User: The target is a bromo domain-containing protein from Diphyllobothriidae: MNDSVSSLAARLRPVLEAVKAHKLAGPFLRPVTAAEAPGYFSLIVFPIDLRTMTERLKNRYYVQKELFIADMRRMFHNCRTYNLPESDLYKNVSTIETFFIRKMKEAGLWDG

The starting antibody Fv, numbered sequentially along each chain, is: VH: EVQLVESGGGLVQPGGSLRLSCAASGFTVSDSAMSWVRQAPGKGLEWVSVIYSWGSTYYADSVKGRFTISRHNSKNTLYLQMNSLRAEDTAVYYCARNNENGLVWGQGTTVTVSS VL: DIVMTQSPSFLSASVGDRVTITCRASQGIYSFFLAWYQQKPGKAPKLLIYAASKLASGVPSRFSGSGSGTEFTLTISSLQPEDFATYYCQQESYGSPPTFGQGTKLEIK

Computed backbone of the complex, before any changes:
């Protein structure tokens, strides 16, 4: 593992920990289970959650910041796909997404 | 096998309080969404409250501010604290586990709110 | 909130009849959110059908469910005396409170 991947991981870690600590992050902290979410895996082909992202960060999977952004965006998209628009989870994901983008900008990792 | 056994029902005066308990076996309460559902005499089923595995709680409008759902993980027990009880709270109260195959129900405990 | 509306509210039928109960959701829902329950007097509700069409364990094959979107049905293909009960549909959205239909009371002539 080279120094640029380790440097990126060090920059991404505070962002990931901030998202995990967010008051609305609870539903995303662990993988979704079929026991709690009926039909989830028949609708969501590529599940992702903050625990899995934590393991990926630890294992240096994020060789580019775009991979980290893609996992986070997929998490938000999965939430909006599965949950009804009137649900709290659907509404809350926009708040978490805005917070995520702000943390990425503060870390100098957001191109836009 | 999953079992849910409710207790703590009884007769109480308006304005009084009761705490319902639901002892669970065959699964871990903190790993599931857990609900209270009630049924007034001769009426349909009404959802009361839910607690999700991550700890968020939700309440029907008719009970907000008066009822509190909680759990005790080491006792594997779900609770419903009912305060400021009214006559319209008279019902059989069911504990239910949310599961991929629908709700799993307890046998219910009866709450009667009357002078 | 998703309002679940059942029809009819009351149904009288004879042993051997085919009976159909309809449940309408106020907005479209995934079929895996929809369940049907049977409740006999003095007893807790019992799961009949989950995921709109899947038969729960131990439920006789004369019960079936179908539907998608906003319309769902429960069918009893040949009514038996023990089927006297009230039937409820229920939606169970993840992250949203479950809601029940008002019930359909089925009486056997």
């Amino acid at each position: 593992m080279n120094d640029s991947v380790s440097s990126l991981a060090a920059r991404l870690r505070p962002v990931l920990e901030a998202v995990k600590a967010h008051k609305l992050a609870g539903p995303f902290l662990r993988p979704v289970t079929a026991a709690e979410a009926p039909g989830y895996f028949s609708l969501i082909v590529f599940p992702i959650d903050l625990r899995t992202m934590t393991e990926r960060l630890k294992n240096r999977y994020y060789v580019q910041k775009e991979l980290f952004i893609a996992d986070m965006r997929r998490m938000f998209h999965n939430c909006r796909t599965y949950n009804l628009p009137e649900s709290d989870l659907y509404k809350n994901v926009s708040t978490i997404e805005t917070f995520f983008i702000r943390k990425m900008k503060e870390a100098g990792l957001w191109d836009g | 096998e999953v079992q849910l056994v409710e207790s703590g029902g009884g007769l109480v005066q308006p304005g009084g309080s009761l705490r319902l308990s639901c002892a669970a076996s065959g699964f871990t309460v903190s790993d599931s969404a857990m609900s209270w559902v009630r049924q007034a005499p001769g009426k349909g089923l009404e959802w009361v409250s839910v607690i999700y595995s991550w700890g968020s709680t939700y309440y029907a409008d008719s009970v907000k501010g008066r009822f509190t759902i909680s759990r005790h993980n080491s006792k594997n027990t779900l609770y419903l604290q009912m305060n400021s009880l009214r006559a319209e709270d008279t019902a059989v109260y069911y504990c239910a586990r949310n599961n991929e195959n629908g709700l799993v129900w307890g046998q219910g405990t009866t709450v009667t709110v009357s002078s | 909130d998703i309002v679940m509306t059942q029809s009819p509210s009351f149904l009288s039928a004879s042993v051997g009849d085919r009976v159909t109960i309809t449940c309408r959701a106020s907005q479209g829902i995934y079929s895996f959110f929809l369940a049907w329950y049977q409740q006999k007097p003095g007893k807790a509700p019992k799961l009949l059908i989950y995921a709109a069409s899947k038969l729960a364990s131990g439920v006789p094959s004369r019960f079936s469910g179908s539907g998608s979107g906003t319309e769902f049905t429960l069918t009893i293909s040949s009514l038996q005396p023990e089927d006297f009960a009230t039937y409820y549909c229920q939606q169970e959205s993840y992250g949203s409170p479950p809601t029940f239909g008002q019930g359909t009371k089925l009486e056997i002539k």

Expert: All structures and binding effects here are predicted, not measured.

User: Heavy-chain Glu100 rests on target Ala34, while light-chain Tyr30 contacts target Leu43 and hydrogen-bonds to the Thr81 backbone. Is Glu100Ser/Tyr30Asp predicted to impair binding?

Expert: Yes, severely, so the starting design remains the baseline. The variant cannot be placed reliably on the target. Trading an aromatic ring for a charge beside a leucine may be costly, but neither mutation is isolated.

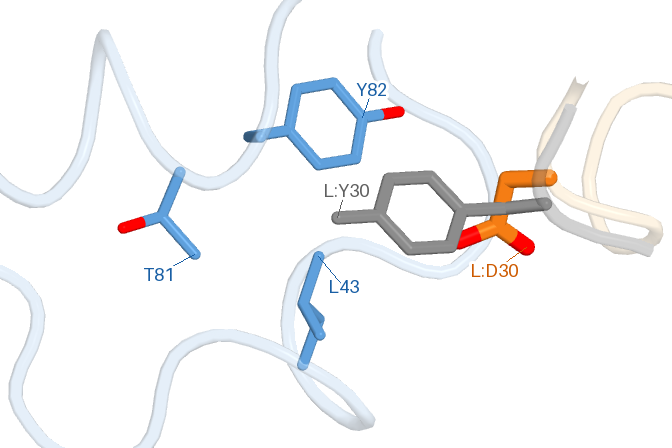
Light-chain Tyr30Asp overlaid on the earlier pose near target Leu43, Thr81 and Tyr82, with the old side chain gray, the new orange and target residues blue. Here and below, any dashes link polar atoms that lie close in one sampled model; the text goes by what most predictions agree on, which may be fewer bonds.

User: Heavy-chain Tyr52 grazes target Glu36. Does Tyr52Trp leave affinity unchanged?

Expert: No, predicted affinity increases, and this becomes the baseline. Tryptophan lies against Glu36, probably because its larger ring spans a gap that tyrosine leaves.

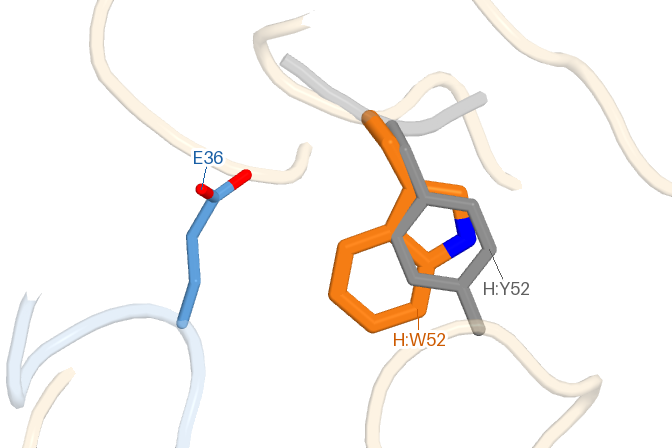
Heavy-chain Tyr52Trp beside target Glu36.

User: Heavy-chain Ser53 hydrogen-bonds to target Glu36 through backbone and side chain, and light-chain Gly28 brushes target Leu84. Is Ser53Tyr/Gly28Trp predicted to be the better binder?

Expert: No, it is predicted worse and is dropped. The tryptophan contacts Leu84, while the tyrosine meets target Arg30 and Glu36 and bonds to the Pro27 backbone. However, serine's bonds disappear, and heavy-chain Ala33 and Trp52 stop packing against Glu36, suggesting that bulk disrupts this cluster.

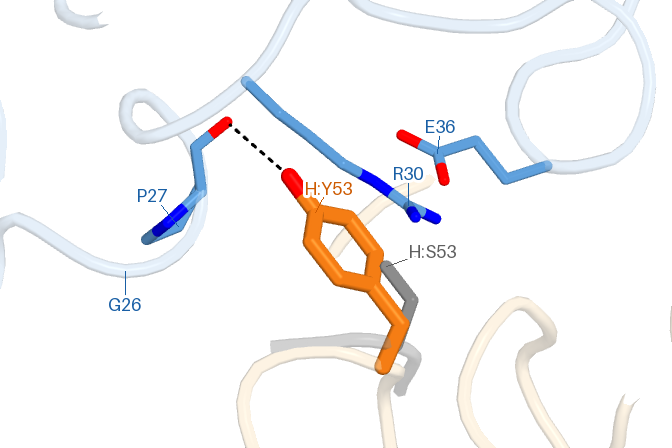
Heavy-chain Ser53Tyr among target Pro27, Arg30 and Glu36.

User: Light-chain Ser96 just reaches target Ser87 and Asp88. Would one expect Ser96Val to bind less well than the baseline?

Expert: No, comparable binding is expected, and serine stays. Valine leans on Ser87, but a small polar partner probably offers little hydrophobic reward.

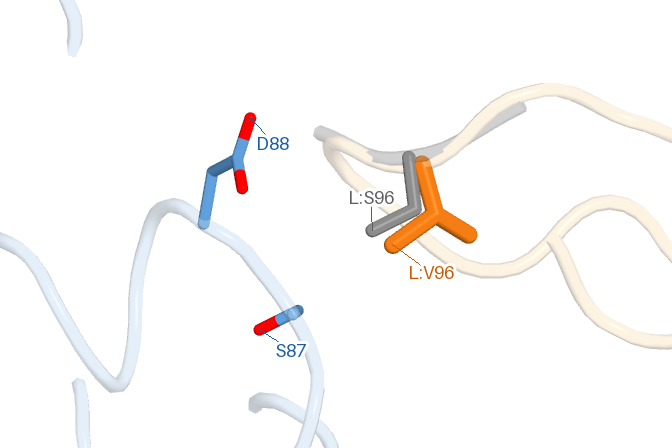
Light-chain Ser96Val near target Ser87 and Asp88.

User: Heavy-chain Asn99 skims target Ala35. Does Asn99Tyr impair binding?

Expert: No, predicted binding is about the same, and the baseline stands. The ring makes fuller contact with Ala35, apparently too little to matter.

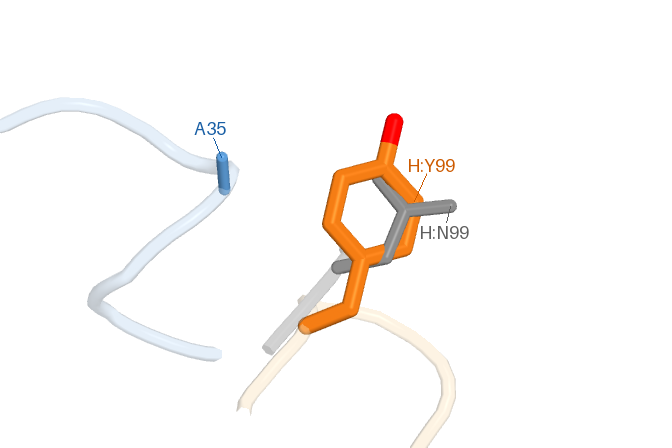
Heavy-chain Asn99Tyr beside target Ala35.

User: Light-chain Glu92 has marginal contact with target Pro38. Does Glu92Arg leave affinity unchanged?

Expert: No, modelled affinity rises, and arginine joins the baseline. Both it and light-chain Phe33 now press against Pro38. Its long side chain may fill space, and positive charge may better suit the neighborhood of target Glu36.

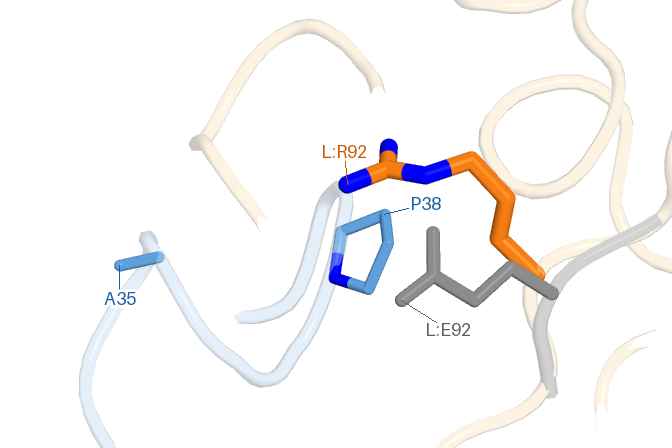
Light-chain Glu92Arg near target Ala35 and Pro38.

User: Heavy-chain Trp52 contacts target Glu36, and heavy-chain Trp54 covers target Gly26 and Pro27. Light-chain Tyr30 meets target Leu43, Tyr82 and the Thr81 backbone. Is Trp52Tyr/Trp54Ile/Tyr30Phe predicted to bind better?

Expert: No, it is predicted far worse, so it is discarded. No dependable structure emerges to explain why. The variant undoes the gain at position 52, and isoleucine may be a poor substitute for a flat ring against proline.

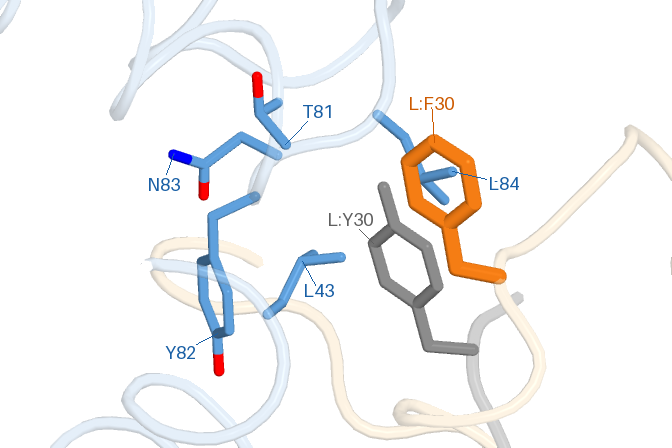
Light-chain Tyr30Phe near target Leu43, Thr81 and Tyr82.

User: Light-chain Phe33 sits against target Pro38, Tyr82 and Leu84. Is Phe33His predicted to bind less well than the baseline?

Expert: No, similar binding is predicted, and the baseline holds. Histidine keeps the first two contacts and hydrogen-bonds to Tyr82 but loses Leu84, so gain and loss may cancel.

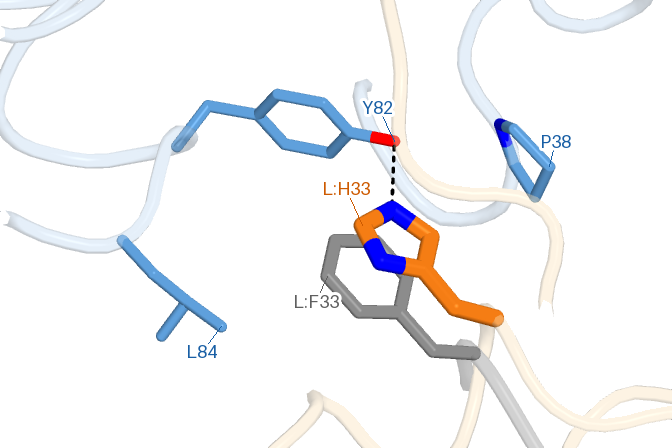
Light-chain Phe33His among target Pro38, Tyr82 and Leu84.

User: Light-chain Phe32 contacts target Pro38, Gly39, Leu43 and Tyr82, with light-chain Phe33 and heavy-chain Asn99 placed as before. Does heavy-chain Asn99Asp with light-chain Phe32Thr/Phe33Trp impair binding?

Expert: No, predicted binding improves, and all three enter the baseline. Tryptophan hydrogen-bonds to target Tyr82 while keeping Pro38 and Leu84, plausibly combining the advantages of histidine and phenylalanine. Threonine bonds to the Pro38 backbone and touches Gly39, while aspartate only grazes target Ala35. Light-chain Gln27 also gains a bond to target Glu86. The credit cannot be divided.

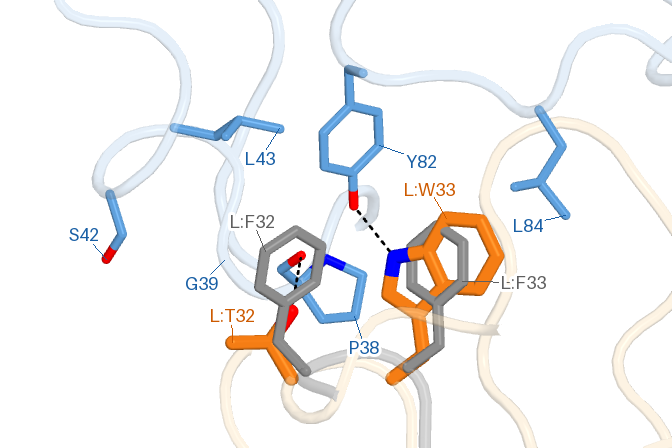
Light-chain Phe32Thr/Phe33Trp near target Pro38, Gly39, Tyr82 and Leu84.

User: Heavy-chain Asn98 brushes target Ala35 and Glu36, heavy-chain Trp54 covers target Gly26 and Pro27, and light-chain Thr32 has those new contacts. Does Trp54Tyr/Asn98Leu/Thr32Phe leave affinity intact?

Expert: No, predicted affinity drops sharply, and none is kept. Tyrosine still covers Gly26 and Pro27, and phenylalanine trades the backbone bond for its former packing. Heavy-chain Tyr58 loses its hydrogen bond to target Asp88, perhaps reflecting a shift in the loop carrying position 54.

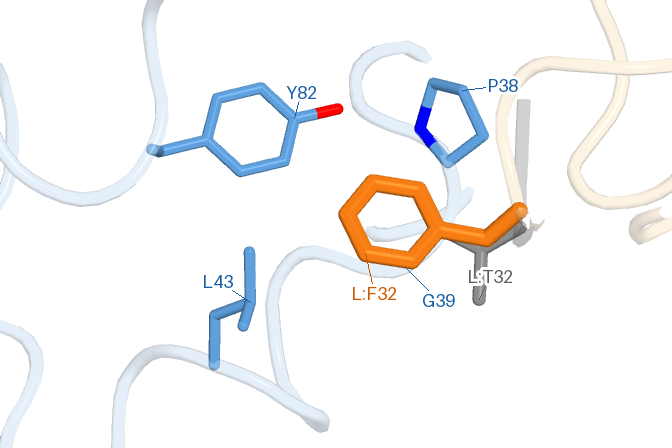
Light-chain Thr32Phe among target Pro38, Gly39, Leu43 and Tyr82.

User: Heavy-chain Ser53 bonds to target Arg30 and Glu36 through its backbone, and to Glu36 through its hydroxyl. Is Ser53Ala predicted to be the better binder?

Expert: No, it is predicted far worse, so serine stays. Of those bonds, only the backbone one to Glu36 survives. Heavy-chain Ala33 also loses Glu36, and light-chain Gln27 its bond to target Glu86. The hydroxyl probably anchors a wider network.

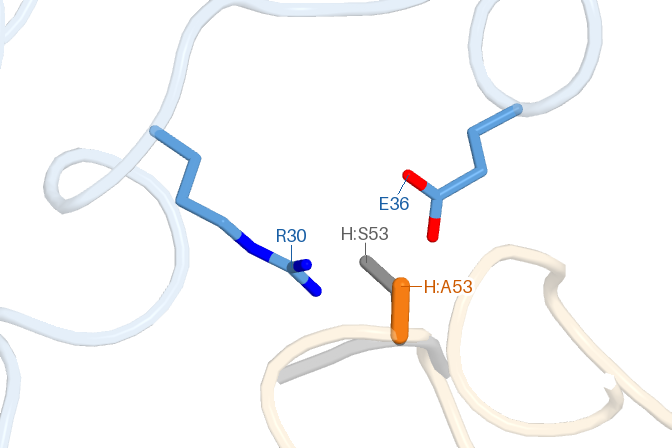
Heavy-chain Ser53Ala beside target Arg30 and Glu36.

User: Heavy-chain Ser56 and light-chain Ser93 lack persistent contacts, while light-chain Thr32 engages target Pro38 and Gly39. Would one expect Ser56Asp/Thr32Phe/Ser93Gln to bind less well?

Expert: No, comparable binding is expected, and the baseline stays. Aspartate finds no partner, glutamine skims target Leu84 and Ser87, and light-chain Gln27 loses its bond to target Glu86. Phenylalanine's broader packing may offset the lost threonine bond.

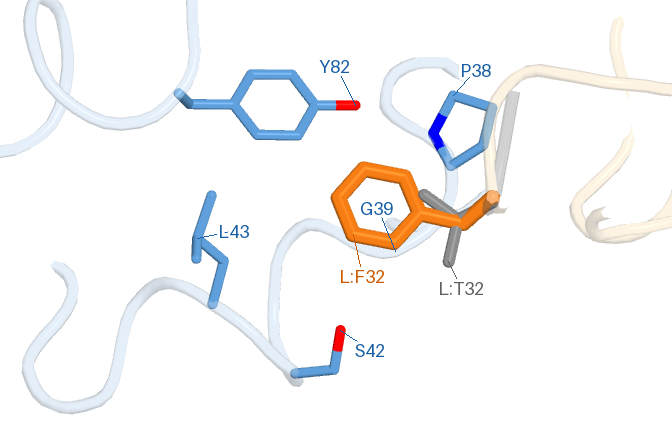
Light-chain Thr32Phe near target Pro38, Gly39, Ser42, Leu43 and Tyr82.

User: Heavy-chain Asn98 lightly touches target Ala35 and Glu36. Does Asn98Leu alone impair binding?

Expert: No, predicted binding holds level, and the mutation is not adopted. Leucine grazes Ala35. Light-chain Arg92 gains bonds to the target's Ala35 and Glu36 backbones, perhaps balancing heavy-chain Ala33's lost bond to Glu36. With Thr32Phe also apparently tolerated, Trp54Tyr becomes the main suspect in the earlier triple, though combined effects remain possible.

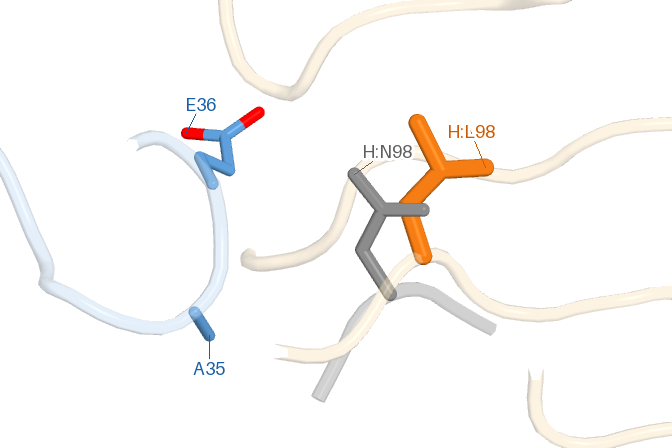
Heavy-chain Asn98Leu beside target Ala35 and Glu36.

User: Light-chain Tyr30 engages target Leu43, Thr81 and Tyr82, light-chain Thr32 meets target Pro38 and Gly39, and light-chain Tyr94 nestles among target Glu36, Ala37, Tyr82 and Leu89. Does Tyr30Gly/Thr32Ser/Tyr94Val leave affinity intact?

Expert: No, computed affinity falls steeply, and the baseline is retained. The bound arrangement is uncertain. Removing two rings around target Tyr82 is a plausible cause, though no single mutation can be blamed.

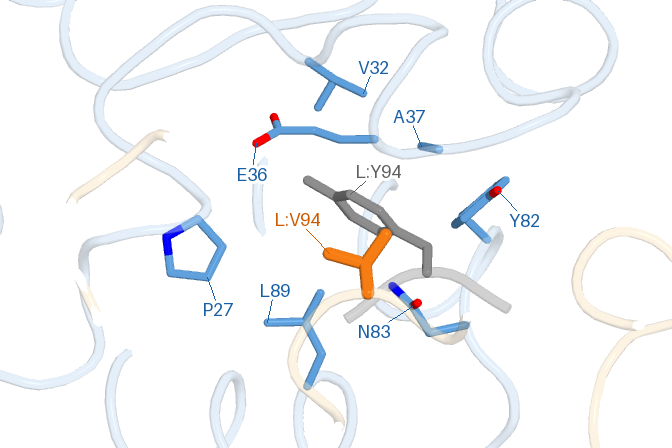
Light-chain Tyr94Val among target Glu36, Ala37, Tyr82 and Leu89.

User: Heavy-chain Ser56 has no steady partner, and heavy-chain Asn98 still brushes target Ala35 and Glu36. Is Ser56Asp/Asn98His predicted to bind better?

Expert: Yes, and it becomes the baseline. Aspartate makes no lasting contact and histidine only skims Ala35, so direct contacts explain little. Light-chain Arg92 gains a bond to the Ala35 backbone while light-chain Gln27 loses target Glu86, suggesting an indirect effect.

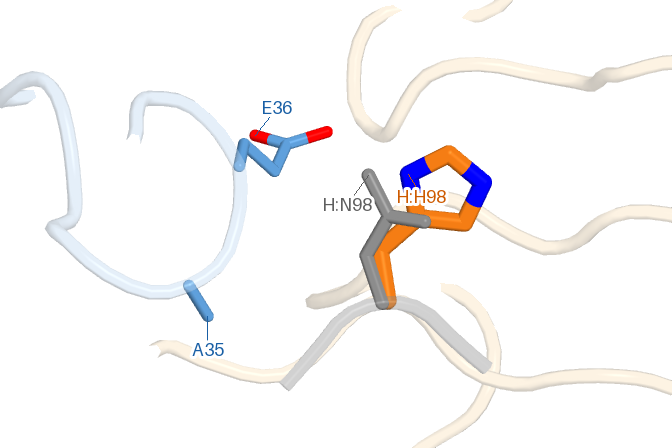
Heavy-chain Asn98His beside target Ala35 and Glu36.

User: Light-chain Gln27 rests on target Leu84, which light-chain Gly28 grazes. Light-chain Tyr30 contacts target Leu43 and Tyr82 and bonds to the Thr81 backbone. Is Gln27Leu/Gly28Ser/Tyr30Phe expected to bind less well?

Expert: No, similar binding is expected, and the baseline stands. Leucine contacts target Leu84 and Glu86, serine grazes Leu84, and phenylalanine keeps only Leu43. Heavy-chain Asp31 loses its salt bridge to target Arg30. The tyrosine hydroxyl seems dispensable here, unless leucine compensates.

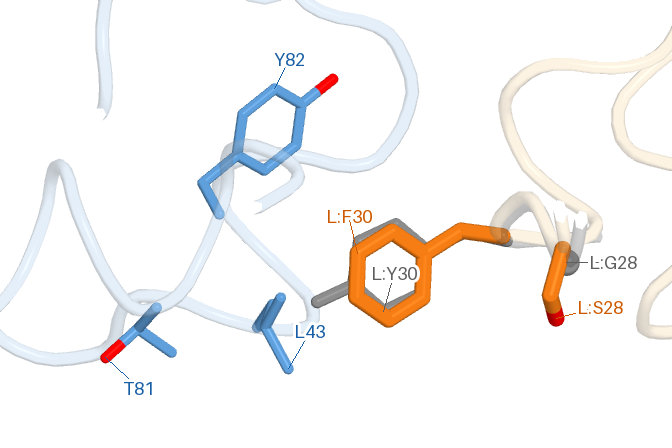
Light-chain Gly28Ser/Tyr30Phe with target Leu43, Thr81 and Tyr82.

User: Which design is best overall, and what does this target want?

Expert: The best carries heavy-chain Tyr52Trp/Ser56Asp/Asn98His/Asn99Asp and light-chain Phe32Thr/Phe33Trp/Glu92Arg. It has a confidently modelled interface and is predicted to bind far better than the start: VH: EVQLVESGGGLVQPGGSLRLSCAASGFTVSDSAMSWVRQAPGKGLEWVSVIWSWGDTYYADSVKGRFTISRHNSKNTLYLQMNSLRAEDTAVYYCARHDENGLVWGQGTTVTVSS VL: DIVMTQSPSFLSASVGDRVTITCRASQGIYSTWLAWYQQKPGKAPKLLIYAASKLASGVPSRFSGSGSGTEFTLTISSLQPEDFATYYCQQRSYGSPPTFGQGTKLEIK

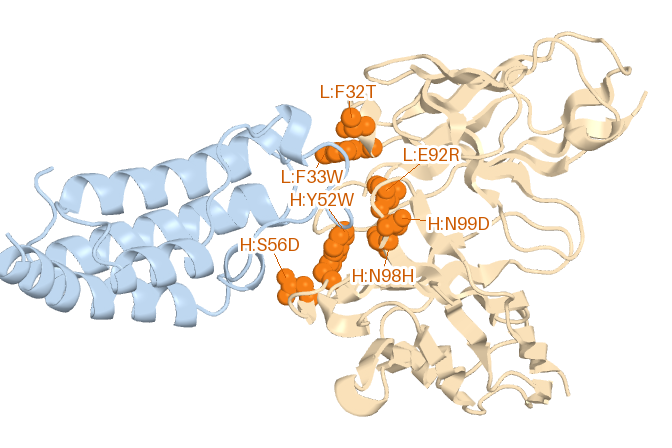
The final complex, with the target pale blue, the binder pale orange and side chains differing from the start as orange spheres.

In the heavy chain, the predictions favor surrounding target Glu36 with Ala33, a broad ring at 52 and a small hydroxyl at 53. They also appear to favor tryptophan at 54 over target Gly26 and Pro27, with heavy-chain Tyr58 bonding to target Asp88.

In the light chain, they favor arginine at 92 against target Pro38 and aromatics at 30, 33 and 94 around target Tyr82, although much of the evidence for those rings comes from combined mutations. Position 32 accepts threonine or phenylalanine.

Extra packing at heavy-chain 99 or light-chain 96 brings no predicted gain. The changes to avoid are replacing heavy-chain Ser53, shrinking heavy-chain Trp54 and stripping the rings from light-chain 30 and 94.